The target is a RecA-dependent nuclease (recombination enhancement protein) from Pseudomonadota.

Target sequence: MKRAPTAAEKRHMGRVAALGCILCDHLGLGATPAQVHHVREGQGMSQRASNFLTVPLCPEHHQGNTGLHGLGTSAFERTYRLSELDLLAMTLERLEAGCR

Starting binder sequence: QNPRPSRAEVEEKFEEMMKLIRELSDDPGDIEELAEALRRGDVKRATSVFERILNKILDKYGEENLRRIRKLVRQYRTVRRGLQ

This is the structural model for those sequences.
């Protein structure tokens, strides 16, 4: 079932996107425009992934050949030594630092 | 680089994480499943259960617990790295 995001969720996802690609930042490549990716490793049948559990990835690192979808989660983690939850931790840390 | 945490740090973060999950979760089955997966070193299963727990917390409480979610994710990251 799809639902429109609440105002709080929209604000959160906007803040996430505004960070730029969290992986480009980690790799020292600077700020790149990002898409919002929902963390889905725990995806069960009919489970909705929370709009608060989101990470920013540029198109290449999200869907490209060196990205999460192109490599798959196992190869992505082997390549960058980062899982989806590592990316989430990094994202939440950046959001917390930005509040200062 | 993220160096591997010490055994003591892993144990501390595990205890802190489980205490906070018990305060926030209404599902003792999820809590036991997480603990068992971590004891077995089953990282993929543990991560799946952990994400399920987070989604349930966010469904129940929404944004008001986001600071605690951030803390849980940091704690789990330490615990998970200790298993690898």

All structures and effects on binding described here are computed predictions, not laboratory measurements.

## Round 1: positions 63 and 73

The substitutions E63S and V73Y, both in binder helix 4, are strongly disfavored by the calculation. In the starting design, E63 rests against target F52, and V73 fits among target L88, A89 and L92. Tyrosine may be too bulky for that patch, but the variant has no reliable pose in which to check this.

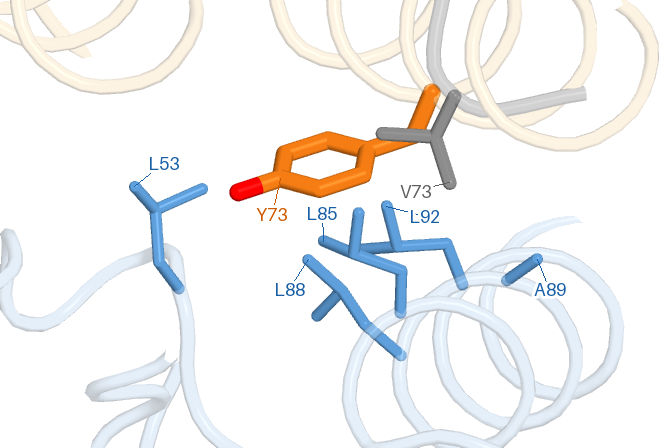
V73Y beside target L85, L88, A89 and L92, with the old side chain in gray, the new one in orange and target residues in blue. Only one of the repeated predictions is pictured each time, with dashes for its possible hydrogen bonds; the description keeps to bonds found in a majority of the models.

## Round 2: positions 69 and 70

The calculation disfavors I69F with R70W, also in helix 4. Position 69 only grazes the target with either side chain. Tryptophan extends the arginine's contact with target L92 to A89 and E93, but binder L58 loses target S50 and binder L66 loses target F52. The local gain may come at the cost of packing elsewhere.

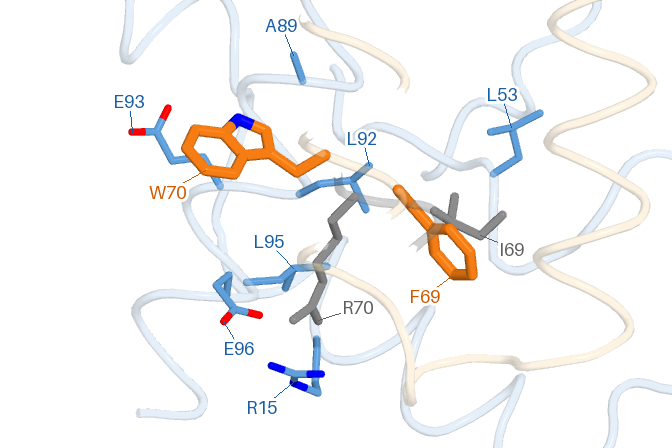
R70W and I69F near target L53, A89, L92 and E93.

## Round 3: positions 66 and 76

Pairing L66T with Y76L in helix 4 is heavily disfavored. L66 originally lies against target F52, and Y76 against target L85. Shrinking both side chains plausibly weakens two hydrophobic contacts, although the variant cannot be placed with confidence and neither substitution is tested alone.

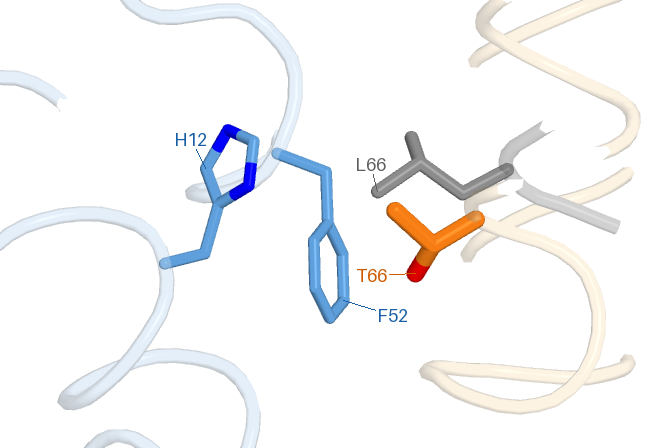
L66T with target H12 and F52.

## Round 4: positions 74 and 76

R74E and Y76R are strongly disfavored by the calculation, and no dependable pose emerges. Judging from the starting structure, R74E puts an acid near target E93 and E96, while Y76R replaces the ring covering target L85 with a charged group. Either could be costly.

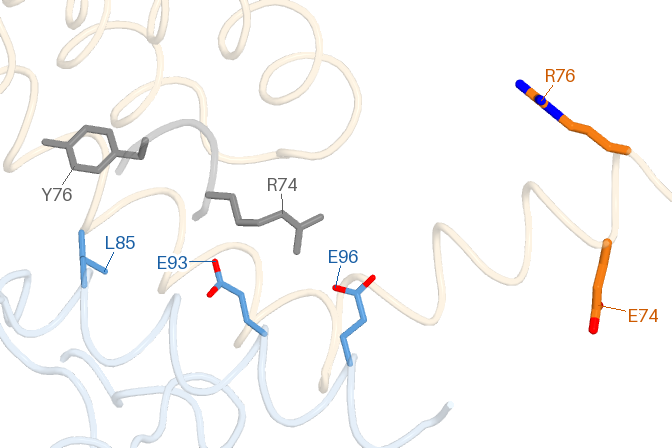
Y76R and R74E laid onto the earlier design's pose, with target L85, E93 and E96.

## Round 5: positions 55 and 58

In helix 3, N55Y with L58Y is disfavored by a wide margin. N55 hydrogen-bonds to the backbone of target S50, whereas the longer tyrosine bonds to that of target V39. Y58 keeps the leucine's contacts with target F52 and L53 but not S50. The two rings may fit these target loops poorly despite the replacement bond.

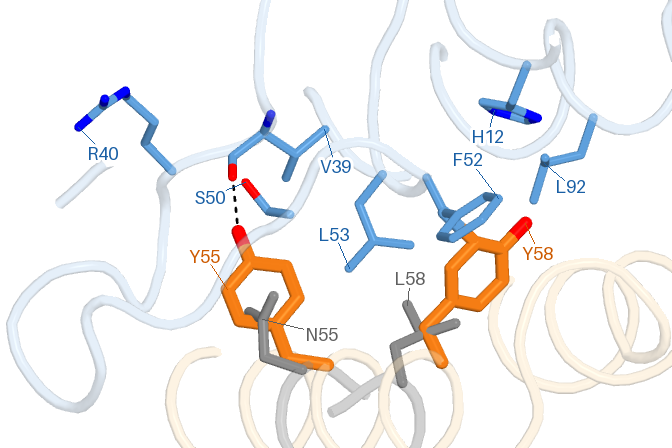
N55Y and L58Y among target V39, S50, F52 and L53.

## Round 6: positions 58 and 84

The calculation is indifferent to L58I with Q84H, so the starting design remains the running best. Isoleucine gives up target S50 but holds F52 and L53, suggesting that the hydrophobic pair matters more. At the binder's terminus, Q84H removes only a glancing contact with target E77.

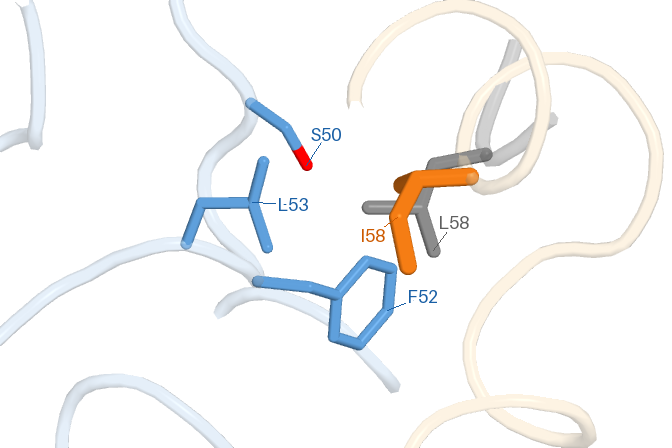
L58I beside target S50, F52 and L53.

## Round 7: positions 4 and 51

R4K with E51M is favored by the calculation, and both are carried into the new running best. Loop position 4 makes no steady target contact, so position 51 in helix 3 is the likelier cause, though it is not isolated. E51 hydrogen-bonds to the backbone of target E41 but brings its negative charge close to target E41 and E84. Methionine gives up that bond, removes the repulsion and settles against target V39 and G42. Binder N55 also gains a hydrogen bond to target Q43, and binder R67 a salt bridge to target E96.

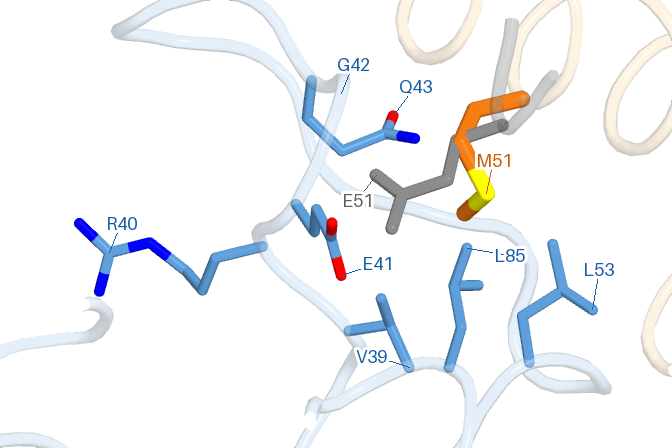
E51M with target V39, E41, G42 and Q43.

## Round 8: positions 63 and 70

E63H with R70K is neither favored nor disfavored. Histidine stays against target F52 but drops the salt bridge to target R11. Lysine preserves the arginine's packing and pairs with target E93 as well as E96. These exchanges may cancel, or each may count for little.

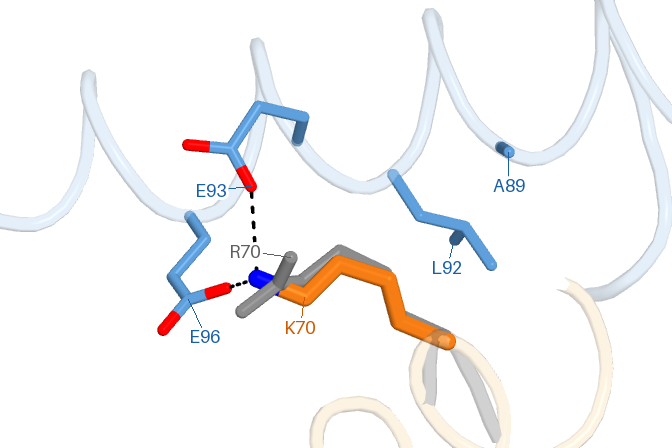
R70K near target L92, E93 and E96.

## Round 9: positions 58 and 70

L58F and R70E leave the prediction about level. Phenylalanine retains target F52 and L53. Glutamate loses the bridge to target E96 and approaches the like charge of target E93, yet still lies along that residue and L92. Positive charge at position 70 therefore appears dispensable.

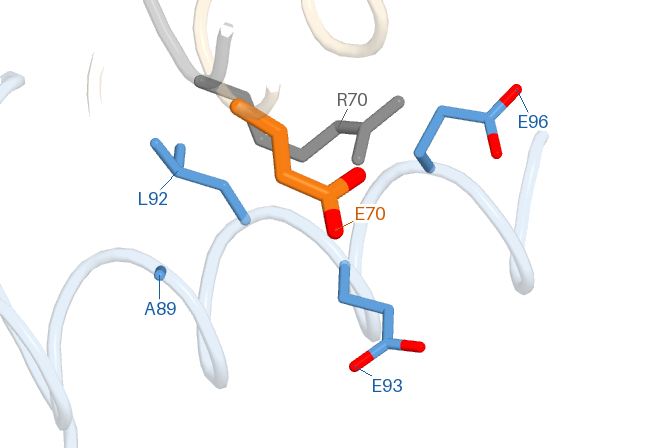
R70E beside target L92, E93 and E96.

## Round 10: positions 73 and 77

The calculation strongly disfavors V73Y with R77H in helix 4. Tyrosine touches more of the target than valine does, adding L88, L92 and a hydrogen bond to the L85 backbone. Histidine trades the salt bridge with target D86 for a hydrogen bond and leaves target L85. Crowding at 73, which would also fit round 1, or the lost charge pair could be responsible.

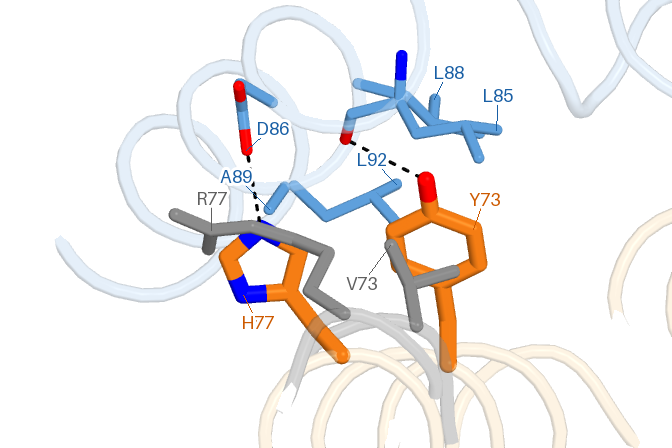
V73Y and R77H with target L85, D86, L88, A89 and L92.

## Round 11: positions 62 and 70

G62P with R70D is disfavored. Proline brings the binder's loop into fuller contact with target F52, but binder E63 loses that partner. Aspartate keeps target L92, falls short of E93 and sets a like charge near E96. Its short reach may be the problem, or the loop may need glycine's flexibility.

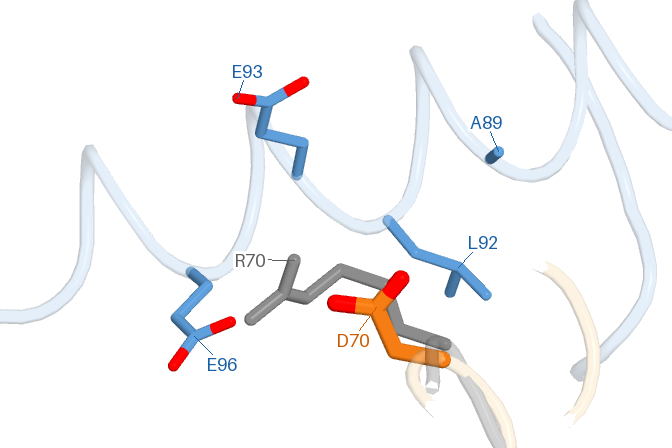
R70D near target L92, E93 and E96.

## Round 12: positions 58 and 62

The calculation disfavors L58V combined with G62A. Valine touches target F52 and L53, as the tolerated isoleucine does, and alanine firms up the contact with target F52, so the contacts do not explain the result. Valine may fill the site less well, or losing glycine may strain the loop.

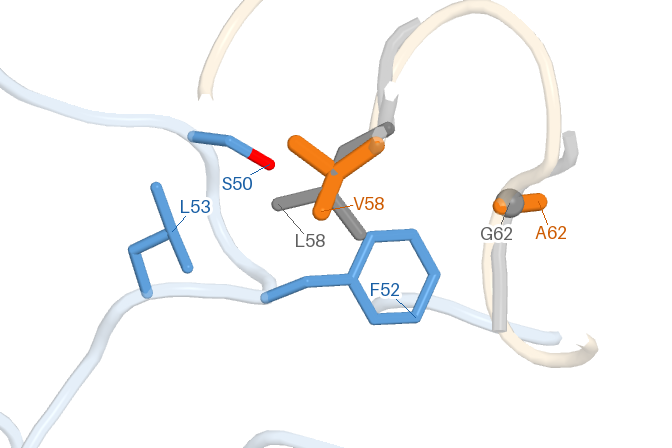
L58V and G62A beside target S50, F52 and L53.

## Round 13: positions 51 and 55

M51Q and N55I together are strongly disfavored. Glutamine only brushes target V39 and G42, where methionine sits closely. The isoleucine side chain cannot form asparagine's hydrogen bonds to target Q43 and the S50 backbone. A new salt bridge from binder D59 to target R48 apparently cannot make up for both losses.

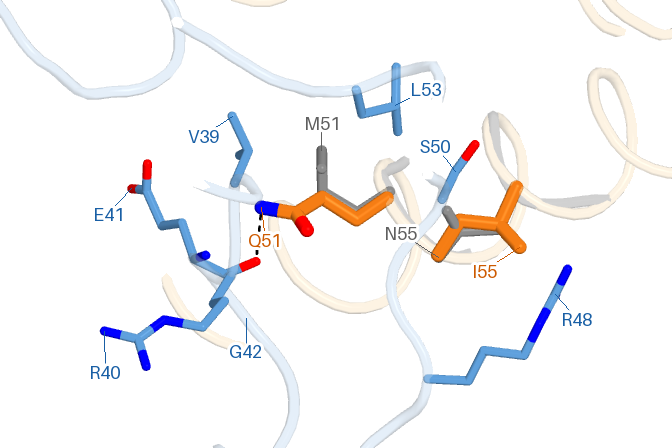
M51Q and N55I with target V39, G42, R48 and S50.

## Round 14: positions 55 and 80

N55Q with R80L makes little difference to the calculation. Glutamine keeps an amide at 55, bonding to the backbone of target R48 and S50. In helix 4, leucine forfeits the arginine's salt bridge to target E41 and hydrogen bond to target S83. Those links seem either expendable or offset by the glutamine and other new contacts.

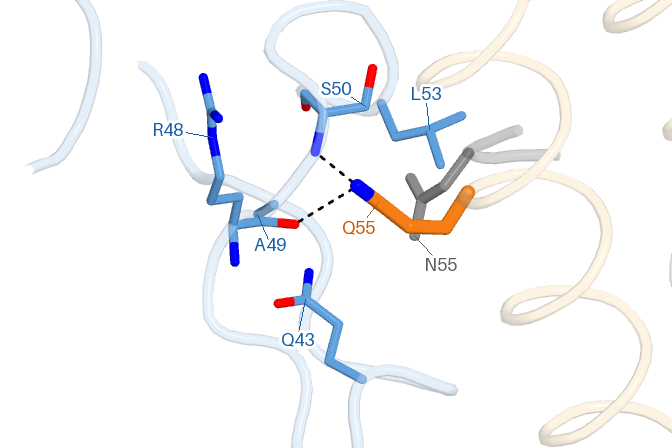
N55Q among target Q43, R48, A49 and S50.

## Round 15: positions 70 and 74

The calculation favors R70Y with R74N, and both join the running best. Tyrosine spreads across target A89, L92 and E93, giving up the bridge to E96. Asparagine surrenders the bridge to target E93 and scarcely meets the target. Broad aromatic packing may be worth more here than two charge pairs. However, tryptophan reaches the same residues in the disfavored round 2, so ring size or the accompanying substitutions probably matter too.

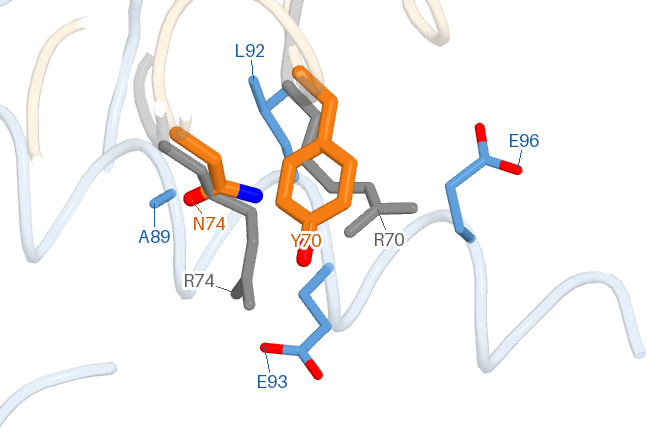
R70Y and R74N with target A89, L92, E93 and E96.

## Round 16: positions 58 and 77

L58W with R77K is sharply disfavored. Tryptophan leaves target S50 and reaches H12 and L92, while binder L66 loses target F52, suggesting that the large ring disturbs its neighbors. Lysine keeps the bridge to target D86 but not the contact with A89, so it may share the cost.

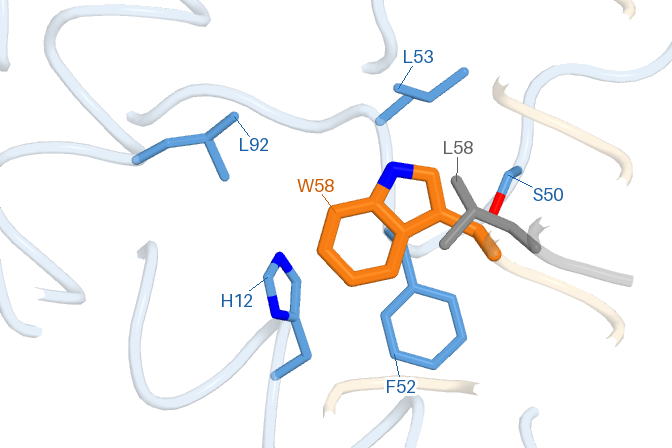
L58W among target H12, F52, L53 and L92.

## Round 17: positions 55 and 77

N55Y with R77Y is strongly disfavored by the calculation. Y55 bonds to the backbone of target V39 and E41 in place of Q43 and S50, and Y77 cannot form the salt bridge to target D86. The binder shifts, drawing its M51 away from target V39 and G42. The new contacts appear to displace a better arrangement.

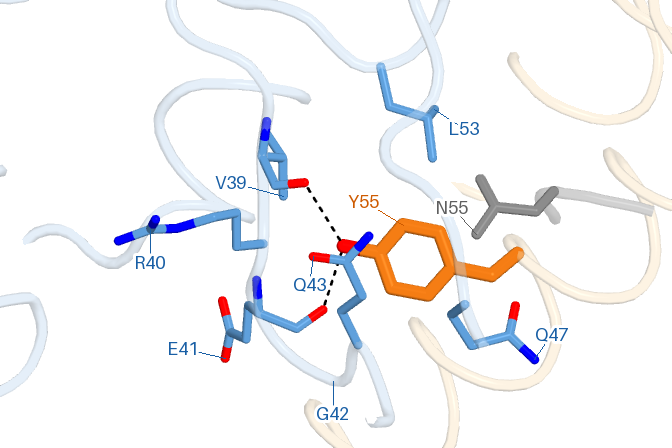
N55Y with target V39, E41, G42, Q43 and L53.

## The resulting design

The overall best carries R4K, E51M, R70Y and R74N. The calculation strongly favors it over the start and predicts its interface with confidence.

Final binder sequence: QNPKPSRAEVEEKFEEMMKLIRELSDDPGDIEELAEALRRGDVKRATSVFMRILNKILDKYGEENLRRIYKLVNQYRTVRRGLQ

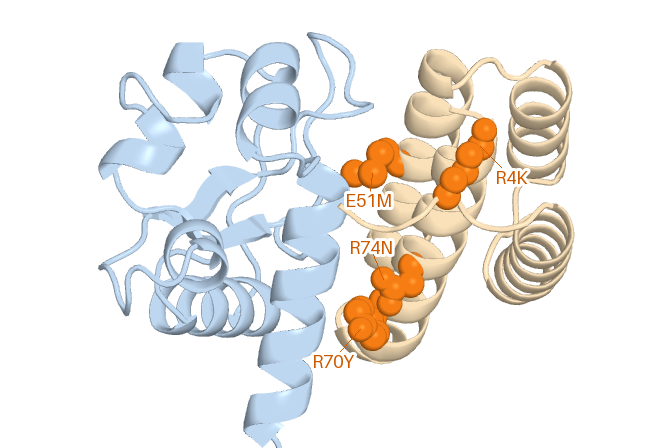
The final complex, with the target in pale blue, the binder in pale orange and side chains that differ from the start as orange spheres.

Along binder helix 3, which meets the target's loops, the predictions favor methionine at 51 against target V39 and G42, an amide at 55 bonding to the target S50 backbone, and leucine, isoleucine or phenylalanine at 58 over target F52 and L53.

Along helix 4, they favor tyrosine at 70 across target A89, L92 and E93, together with asparagine at 74. They also favor keeping L66 on target F52, a compact V73 on target A89, Y76 on target L85 and R77 paired with target D86. The salt bridges from binder positions 63, 70, 74 and 80 appear negotiable.

Because the substitutions come in pairs, individual preferences remain inferences. With that caution, the predictions argue against an acid at 51, tyrosine or isoleucine at 55, tyrosine or tryptophan at 58, tyrosine at 73, and replacing binder G62 or R77. A larger side chain often touches more of this target while the predicted binding gets worse.